User: What surface of FlgC, a flagellar basal-body rod protein from Planctomycetota, does this antibody Fv cover?

The target sequence is: MDPIEISAAGLRAQRARMDLIAANLANGDTTSARTEVRDGEVRHVPFRRKLAVLLEGAGGLPVVTVVEDRSEFRAESRPGHPHASAAGTVLFPNVDPMVEMVDMMAASRAYEANLTAVEVAKSMHQSALRILG

The starting Fv is: VH: EVQLLESGGGLVQPGGSLRLSCAASGFTLEDSFMAWVRQAPGKGLEWVSLLFPKGTFKYYADSVKGRFTISRDNSKNTLFLQMNRLRVEDTAVYFCVRHYISPGEVSQLWGRGTLVTVSS VL: DIQMTQSPSTLSASVGDRVTMTCRASQTVDDFLAWYQQKPGKAPKLLIYQADRLQSGIPSRFSGSGSGTEFTLTISSLQPDDVATYYCQQLKRGFTFGLGTKVEIK

Co-folded model of the target and the binder:
């Protein structure tokens, strides 16, 4: 696999990761992303945290895939809340804003690293051609 | 040009209240992490509060929790710090800070600060 | 509660000297550490972010290193314009600052 192609896949992955982090933050208090009917009761299901993962695609080139974080929602007692269950419980997204901020900084650093690697690989290729020529 | 300008500082008695403002120009404040940082005269820097982009997530240092409230008015592109039950130890220059995080860039912008003096 | 300890509290050196100062965190902050320069009466200026990344417009004589709990800011050749107080800040949880290192010219 070409080092430039691997770094370019990394750039796409980190950009997708940052986009999902932004979406998680925007929906971090979304207590109803959809509704269900369970045992005759309307229940509100909150936004679920999204993650970007790299999976191996055809030819071994990485593909960015969106998956949901399976961790538990946060339950809080808030009787009178418009999305409260009959028991007065509201489910909140499994989004921790501080974790998302830390992940956003990490993704930005990883993006810079991939961009730098692309520039170094291009420069080394050009220098090698000069030496051989 | 990208700028932050704080205002609303002044002299206040212990137990009193003040509201600080931070006017942003050259960028959309709603899209950034915004913070207040303070510095007591002759002392070091102390983080006070953080407001997350787009949403309403807010964080406070333990020393101000329950007394201070960070907020923003998107129509005026302005950040606020409501300070209640002020104490002498809250005397400081208060800085407004923008934390910008994007692909390949992490940067900050600081205002010039506004002085709050809490004295009887 | 991540505590940040800076040393030395005051550093005196001559123009042209290589100076170093340290920042220690009470628990790991990975590479989420920033260094700031502050001159009297002015707002702090970001020098280094993510432990070792030089901010745009900052002279290359400034460099940062370290990860986890131990971090160093280095000025390779001290200039008169570098007289200031330098702060570290962790950005992993709670954004805590160190107490600062004051740098002066002999």
């Amino acid at each position: 696999m070409d080092p430039i192609e691997i770094s370019a896949a990394g750039l796409r992955a980190q950009r997708a990761r940052m986009d999902l982090i932004a979406a998680n933050l925007a929906n971090g208090d979304t207590t109803s992303a959809r509704t269900e009917v369970r045992d005759g009761e309307v229940r509100h299901v909150p936004f679920r945290r999204k993650l970007a993962v790299l999976l191996e695609g055809a030819g071994g080139l990485p593909v960015v895939t969106v998956v949901e974080d399976r961790s538990e929602f946060r339950a809080e007692s808030r009787p009178g809340h418009p999305h409260a269950s009959a028991a007065g419980t509201v489910l909140f997204p499994n989004v921790d804003p501080m974790v998302e901020m830390v992940d956003m900084m990490a993704a930005s650093r990883a993006y810079e690293a991939n961009l730098t690697a692309v520039e170094v690989a291009k420069s080394m290729h050009q220098s090698a051609l000069r030496i051989l020529g | 040009e990208v700028q932050l300008l704080e205002s609303g500082g002044g002299l206040v008695q212990p137990g009193g209240s003040l509201r600080l403002s931070c006017a942003a120009s050259g960028f959309t404040l709603e899209d950034s992490f915004m913070a207040w940082v303070r510095q007591a005269p002759g002392k070091g820097l102390e983080w006070v509060s953080l407001l997350f982009p787009k949403g309403t997530f807010k964080y406070y240092a333990d020393s101000v929790k329950g007394r201070f409230t960070i907020s923003r008015d998107n129509s005026k592109n302005t950040l606020f710090l409501q300070m209640n039950r002020l104490r002498v130890e809250d005397t400081a220059v208060y800085f407004c800070v923008r934390h910008y995080i994007s692909p390949g860039e992490v940067s900050q912008l600081w205002g010039r600060g506004t002085l709050v003096t809490v004295s009887s | 509660d991540i505590q940040m300890t800076q040393s030395p509290s005051t550093l005196s050196a001559s123009v042209g000297d290589r100076v170093t100062m340290t920042c220690r965190a009470s628990q790991t902050v990975d590479d989420f550490l920033a260094w700031y320069q502050q001159k009297p009466g002015k707002a702090p200026k970001l020098l280094i972010y993510q432990a070792d990344r030089l901010q745009s417009g900052i002279p290359s004589r400034f460099s940062g290193s370290g990860s986890g709990t131990e971090f160093t800011l280095t000025i390779s050749s001290l200039q008169p314009d570098d007289v200031a107080t330098y702060y570290c800040q962790q950005l992993k949880r709670g954004f805590t600052f160190g107490l600062g290192t004051k740098v002066e010219i002999k």

Expert: It covers a mostly helical face. One helix runs from a hydrophobic stretch around P97, M98, M101 and M105 to the polar S108, R109 and E112. Beside it lie M18, L25 and a loop carrying G28 and D29. H: and L: mark the antibody's heavy and light chains, unprefixed residues belong to the target, and numbering is sequential along each chain. All structures and outcomes here are computed, not measured, so real binding may differ.

User: The first step is H:S102→G in CDR-H3, where the serine's backbone hydrogen-bonds to S108. What happens?

Expert: The change is predicted to stabilize the complex and gives the new working design. Glycine keeps the backbone bond, and H:K54 now meets A26. Dropping the side chain may let the loop settle more comfortably against the helix.

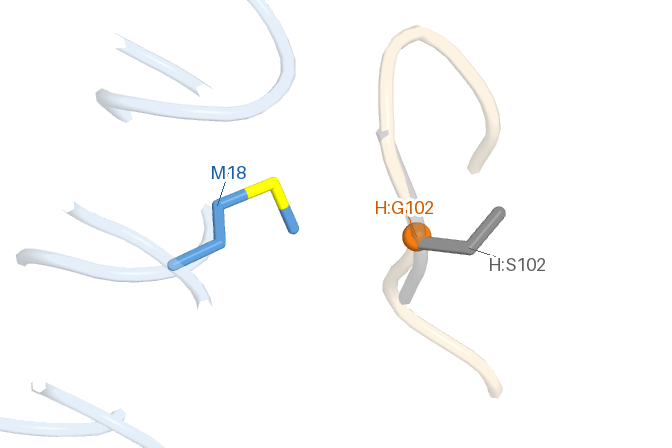
H:S102→G near M18, with the old side chain gray, the new one orange and target residues blue. Throughout, dashed lines are the polar contacts of just the one model drawn; the discussion ignores those that don't recur across predictions.

User: H:T56 in CDR-H2 hydrogen-bonds to the L25 backbone and rests against D29. What about H:T56→S?

Expert: Predicted stability is about the same, so threonine stays. Serine hydrogen-bonds to D29 instead, which suggests that one polar contact can stand in for another here.

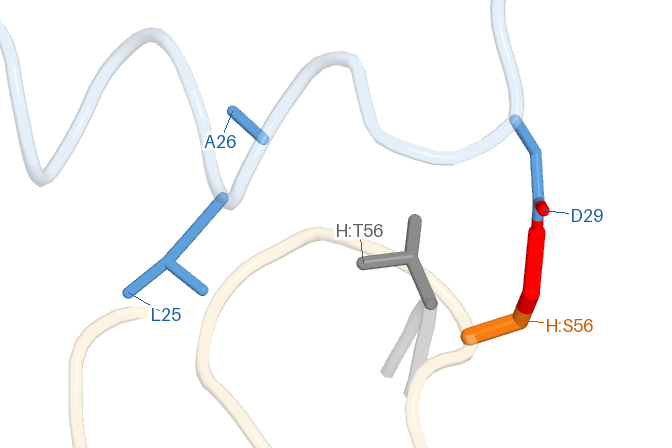
H:T56→S beside L25, A26 and D29.

User: Nearby, H:F52 lies against L25, P97 and M101. How does H:F52→D fare?

Expert: It is predicted to destabilize the complex greatly, and no reliable binding arrangement emerges. Placing a carboxylate among these nonpolar side chains probably costs water contacts that nothing repays. Phenylalanine stays.

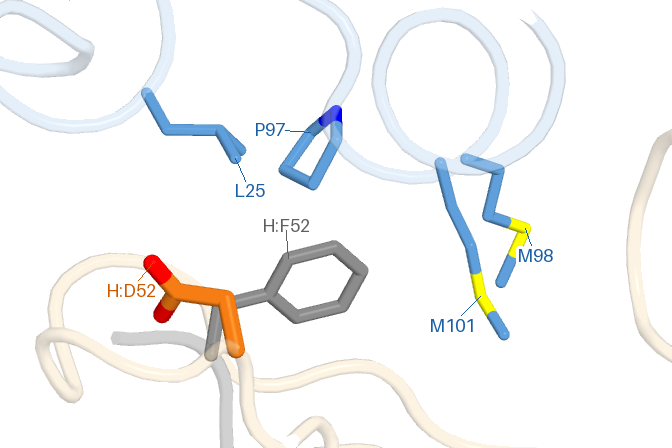
H:F52→D with L25, P97, M98 and M101.

User: In CDR-L1, L:F32 touches V102 and M105. What does L:F32→Y do?

Expert: The prediction is essentially unchanged, and the working design stands. Tyrosine touches the same residues, so the shared ring seems to do the work, with the hydroxyl merely tolerated.

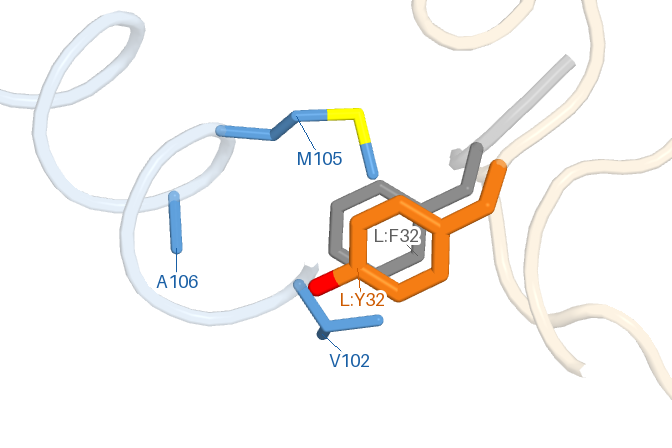
L:F32→Y next to V102, M105 and A106.

User: And H:I101→V, where the CDR-H3 isoleucine contacts M104 and M105?

Expert: No real shift in stability is expected, so isoleucine remains. Valine still reaches both methionines, and a slightly shorter branched hydrophobe apparently suffices.

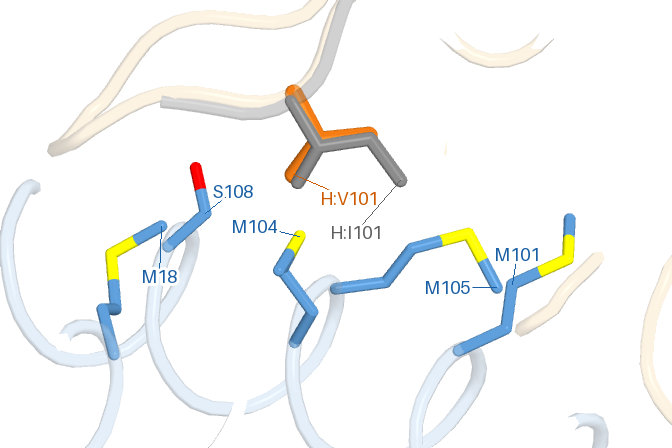
H:I101→V among M18, M101, M104, M105 and S108.

User: H:F57 in CDR-H2 covers L25, G28 and P97. What comes of H:F57→L?

Expert: This is predicted to stabilize the complex, and it joins the working design. Leucine covers the same residues, while H:T56 gains a hydrogen bond to D29 and H:Y59 loses touch with P97. The smaller side chain may let CDR-H2 sit better against the target's loop.

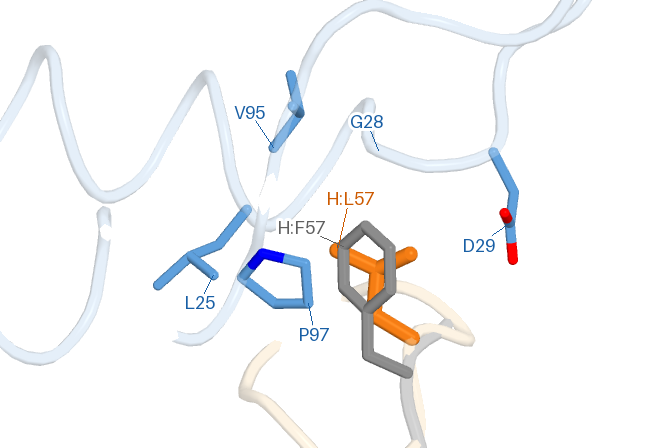
H:F57→L with L25, G28, D29, V95 and P97.

User: Next comes H:G104→K + L:F32→Q. The glycine's backbone hydrogen-bonds to S108, including its backbone, and the phenylalanine touches V102 and M105.

Expert: The pair is predicted to destabilize the complex severely and is dropped. The Fv has no dependable placement. Lysine may crowd the close approach to S108, and glutamine may cover the hydrophobic patch poorly, but this step cannot separate the two.

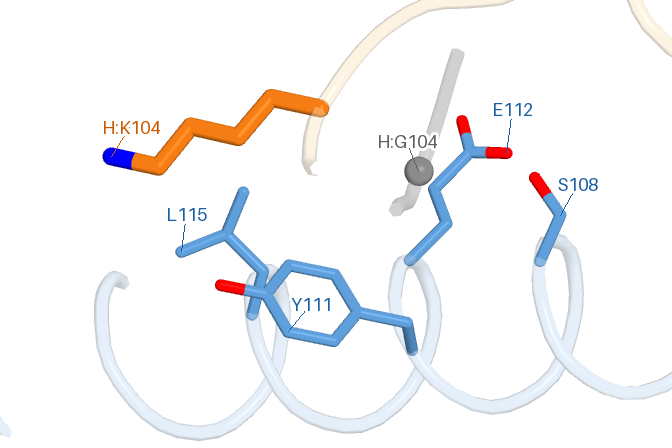
H:G104→K, laid onto the working design's pose, near S108, Y111, E112 and L115.

User: What about H:G102→V + L:Q50→E? H:G102 makes a backbone bond to S108, while L:Q50 in CDR-L2 hydrogen-bonds with M105 and R109 and lies along that arginine.

Expert: A large destabilization is predicted, with no trustworthy pose, so neither is kept. Valine could strain the loop. Glutamate might seem suited to R109, but it cannot donate a hydrogen bond to the M105 backbone as glutamine can. Either change could be responsible.

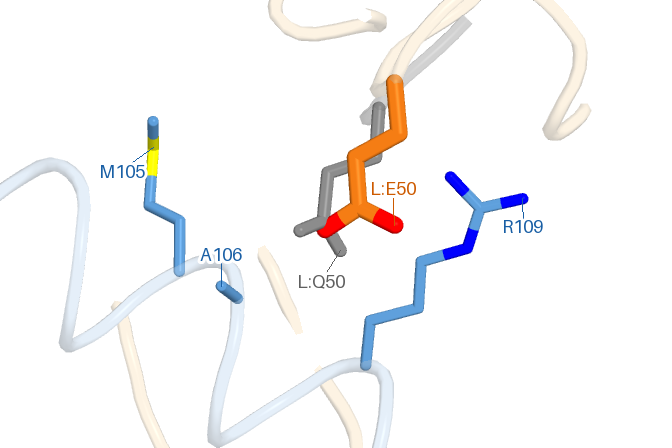
L:Q50→E beside M105, A106 and R109.

User: H:V106 in CDR-H3 only grazes S108, and L:D31 in CDR-L1 forms a salt bridge with R109. How does H:V106→I + L:D31→F turn out?

Expert: Together they are predicted to stabilize the complex, and both enter the working design. Isoleucine reaches M105, as does L:L91, and phenylalanine lies against A106 and R109. The added nonpolar contact plausibly outweighs the lost salt bridge, though neither change can be credited alone.

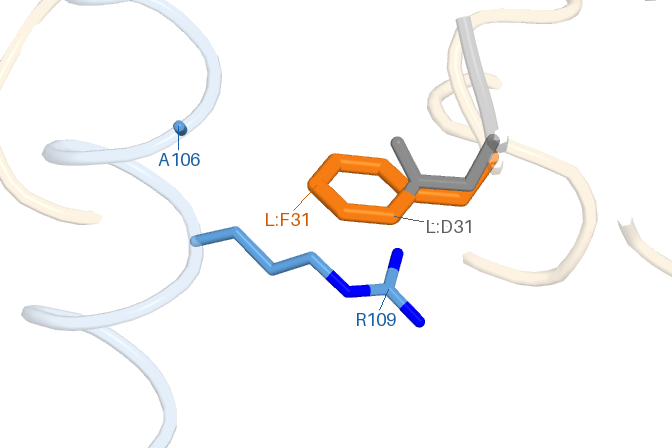
L:D31→F at A106 and R109.

User: Now H:F33→L + H:L57→I. H:F33 in CDR-H1 spans L25, M101 and M104, and H:L57 meets G28 and P97.

Expert: These are predicted to destabilize the complex strongly, so the working design holds. H:L33 retains only M101, and H:I57 adds D29 to its neighbors. H:G104 and H:E105 also lose backbone bonds to S108. Losing the ring may unsettle CDR-H3, but the isoleucine could contribute too.

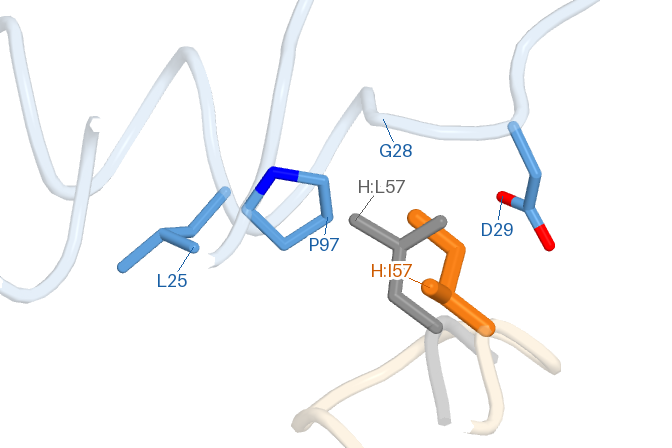
H:L57→I with L25, G28, D29 and P97.

User: Back at L:F32, which rests on V102 and M105, what does L:F32→H do?

Expert: Histidine is predicted to destabilize the complex and is set aside. It touches the same residues, and L:R53 now leans on R109, so the contacts alone don't explain the result. A smaller, more polar ring probably suits this patch less well than phenylalanine or tyrosine.

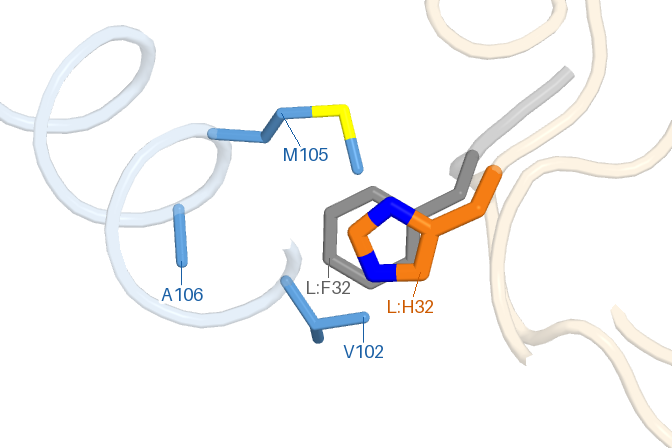
L:F32→H next to V102, M105 and A106.

User: H:F52 now contacts L25, P97, M98 and M101. What about H:F52→S?

Expert: Stability is predicted to hold about level, and phenylalanine is retained. Serine only brushes L25, and H:F33 loses M104. Meanwhile H:T56 trades its D29 hydrogen bond for one to the L25 backbone and settles against G28 and D29. That rearrangement may compensate for the missing ring, and serine brings no charge, unlike aspartate.

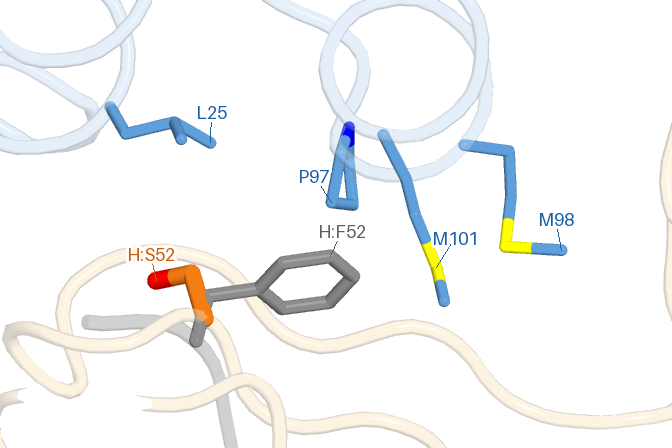
H:F52→S with L25, P97, M98 and M101.

User: And H:F52→L, replacing the same ring on those residues?

Expert: The change is predicted to destabilize the complex, so it is not adopted. Leucine keeps L25 and P97 but misses both methionines, while H:P53 picks up L25 and H:L57 picks up V95. Perhaps it is too small to replace the ring yet too large to allow the rearrangement seen with serine.

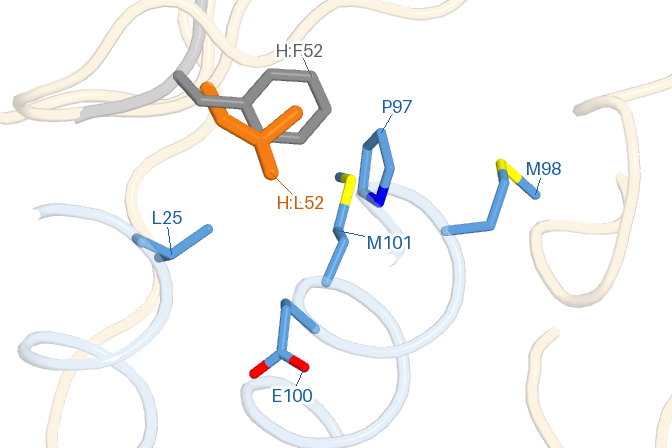
H:F52→L with L25, P97, M98, E100 and M101.

User: What does H:G104→D do, given the glycine's backbone bonds to S108?

Expert: It is predicted to destabilize the complex sharply, leaving no credible pose, and glycine stays. There is probably little room for a side chain where the backbones meet, which would also fit the earlier pair containing lysine. Nearby E112 could repel aspartate as well.

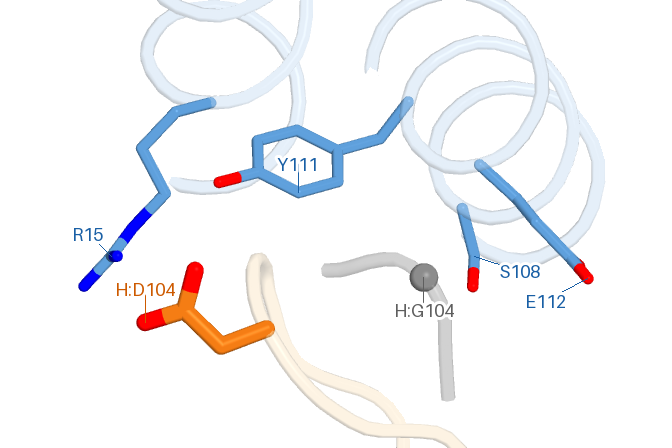
H:G104→D, laid onto the working design's pose, near R15, S108, Y111 and E112.

User: H:T56 currently hydrogen-bonds to D29. How does H:T56→V fare?

Expert: It is expected to make little difference, and threonine remains. Valine gives up the bond but nestles against G28 and D29, and H:P53 touches L25. With serine also tolerated, this position seems to accept small side chains, polar or not.

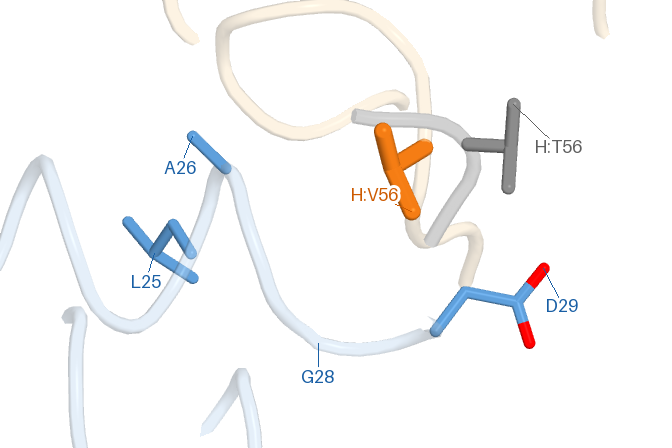
H:T56→V beside L25, A26, G28 and D29.

User: What about H:F33→R, where the ring reaches L25, M101 and M104?

Expert: Arginine is predicted to destabilize the complex and is not carried forward. Like leucine before it, it keeps only M101, although H:L50 gains contact with M98. A flexible, charged side chain likely covers this nonpolar area less well than the ring.

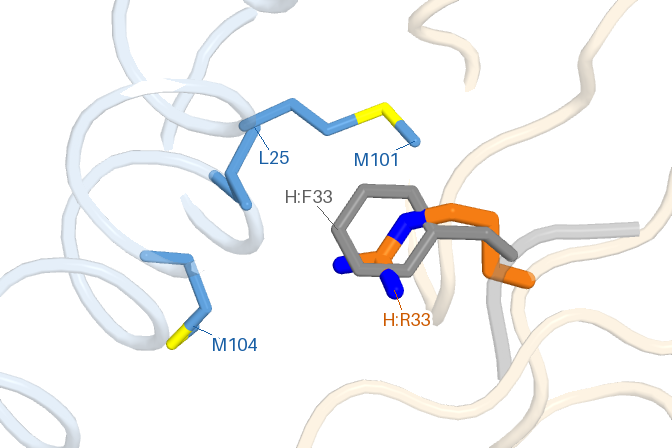
H:F33→R facing L25, M101 and M104.

User: And H:F52→W, where phenylalanine sits against L25, P97, M98 and M101?

Expert: A large destabilization of the complex is predicted, so phenylalanine stays. Tryptophan keeps L25, P97 and M98 and hydrogen-bonds to the P97 backbone, but it loses M101, and H:F33 loses M104. The larger ring may wedge the surfaces apart, though the contacts only partly explain so big an effect.

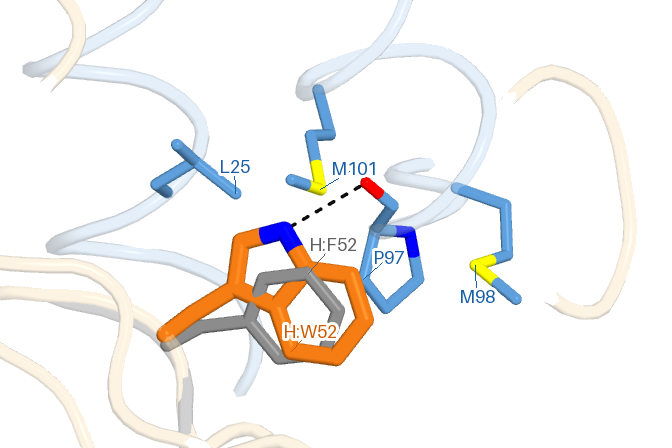
H:F52→W with L25, P97, M98 and M101.

User: Which design comes out best overall?

Expert: The one with H:S102→G + H:F57→L + H:V106→I + L:D31→F. It is predicted to form a far more stable complex than the starting Fv, with a confidently modelled interface.

Its sequence is: VH: EVQLLESGGGLVQPGGSLRLSCAASGFTLEDSFMAWVRQAPGKGLEWVSLLFPKGTLKYYADSVKGRFTISRDNSKNTLFLQMNRLRVEDTAVYFCVRHYIGPGEISQLWGRGTLVTVSS VL: DIQMTQSPSTLSASVGDRVTMTCRASQTVDFFLAWYQQKPGKAPKLLIYQADRLQSGIPSRFSGSGSGTEFTLTISSLQPDDVATYYCQQLKRGFTFGLGTKVEIK

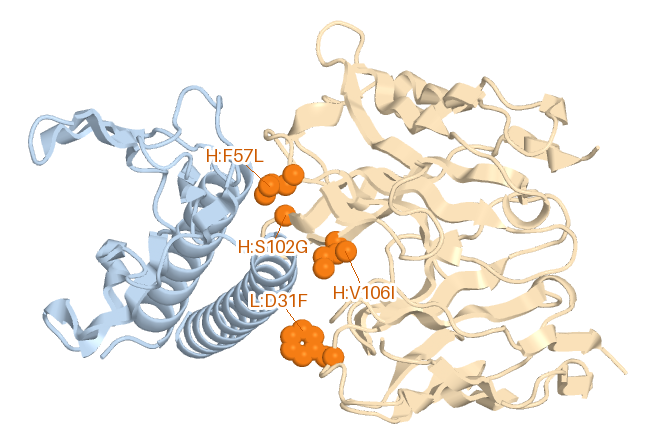
The final complex, with the target pale blue, the binder pale orange and the side chains that differ from the start as orange spheres.

User: So what does this target want from a binder?

Expert: The predictions favor nonpolar cover for L25 and the stretch from P97 to M105. That means phenylalanine at H:33, phenylalanine or tyrosine at L:32, and isoleucine or valine at H:101, with L:L91 and L:F95 also meeting the methionines. H:52 suits phenylalanine and tolerates serine, but not leucine, tryptophan or aspartate. At the loop edge, leucine is preferred to phenylalanine at H:57, and H:56 accepts threonine, serine or valine.

Around S108, the predictions favor a close backbone approach, with glycine at H:102 and H:104, while H:P103 meets R15, M18 and Y111. Isoleucine at H:106 and phenylalanine at L:31 are favored as a pair. L:Q50, L:D52 and L:R53 supply polar partners for R109 and E112, though none was tested alone.

The main things to avoid are charges against the hydrophobic patch, histidine at L:32 and added bulk where CDR-H3 meets S108.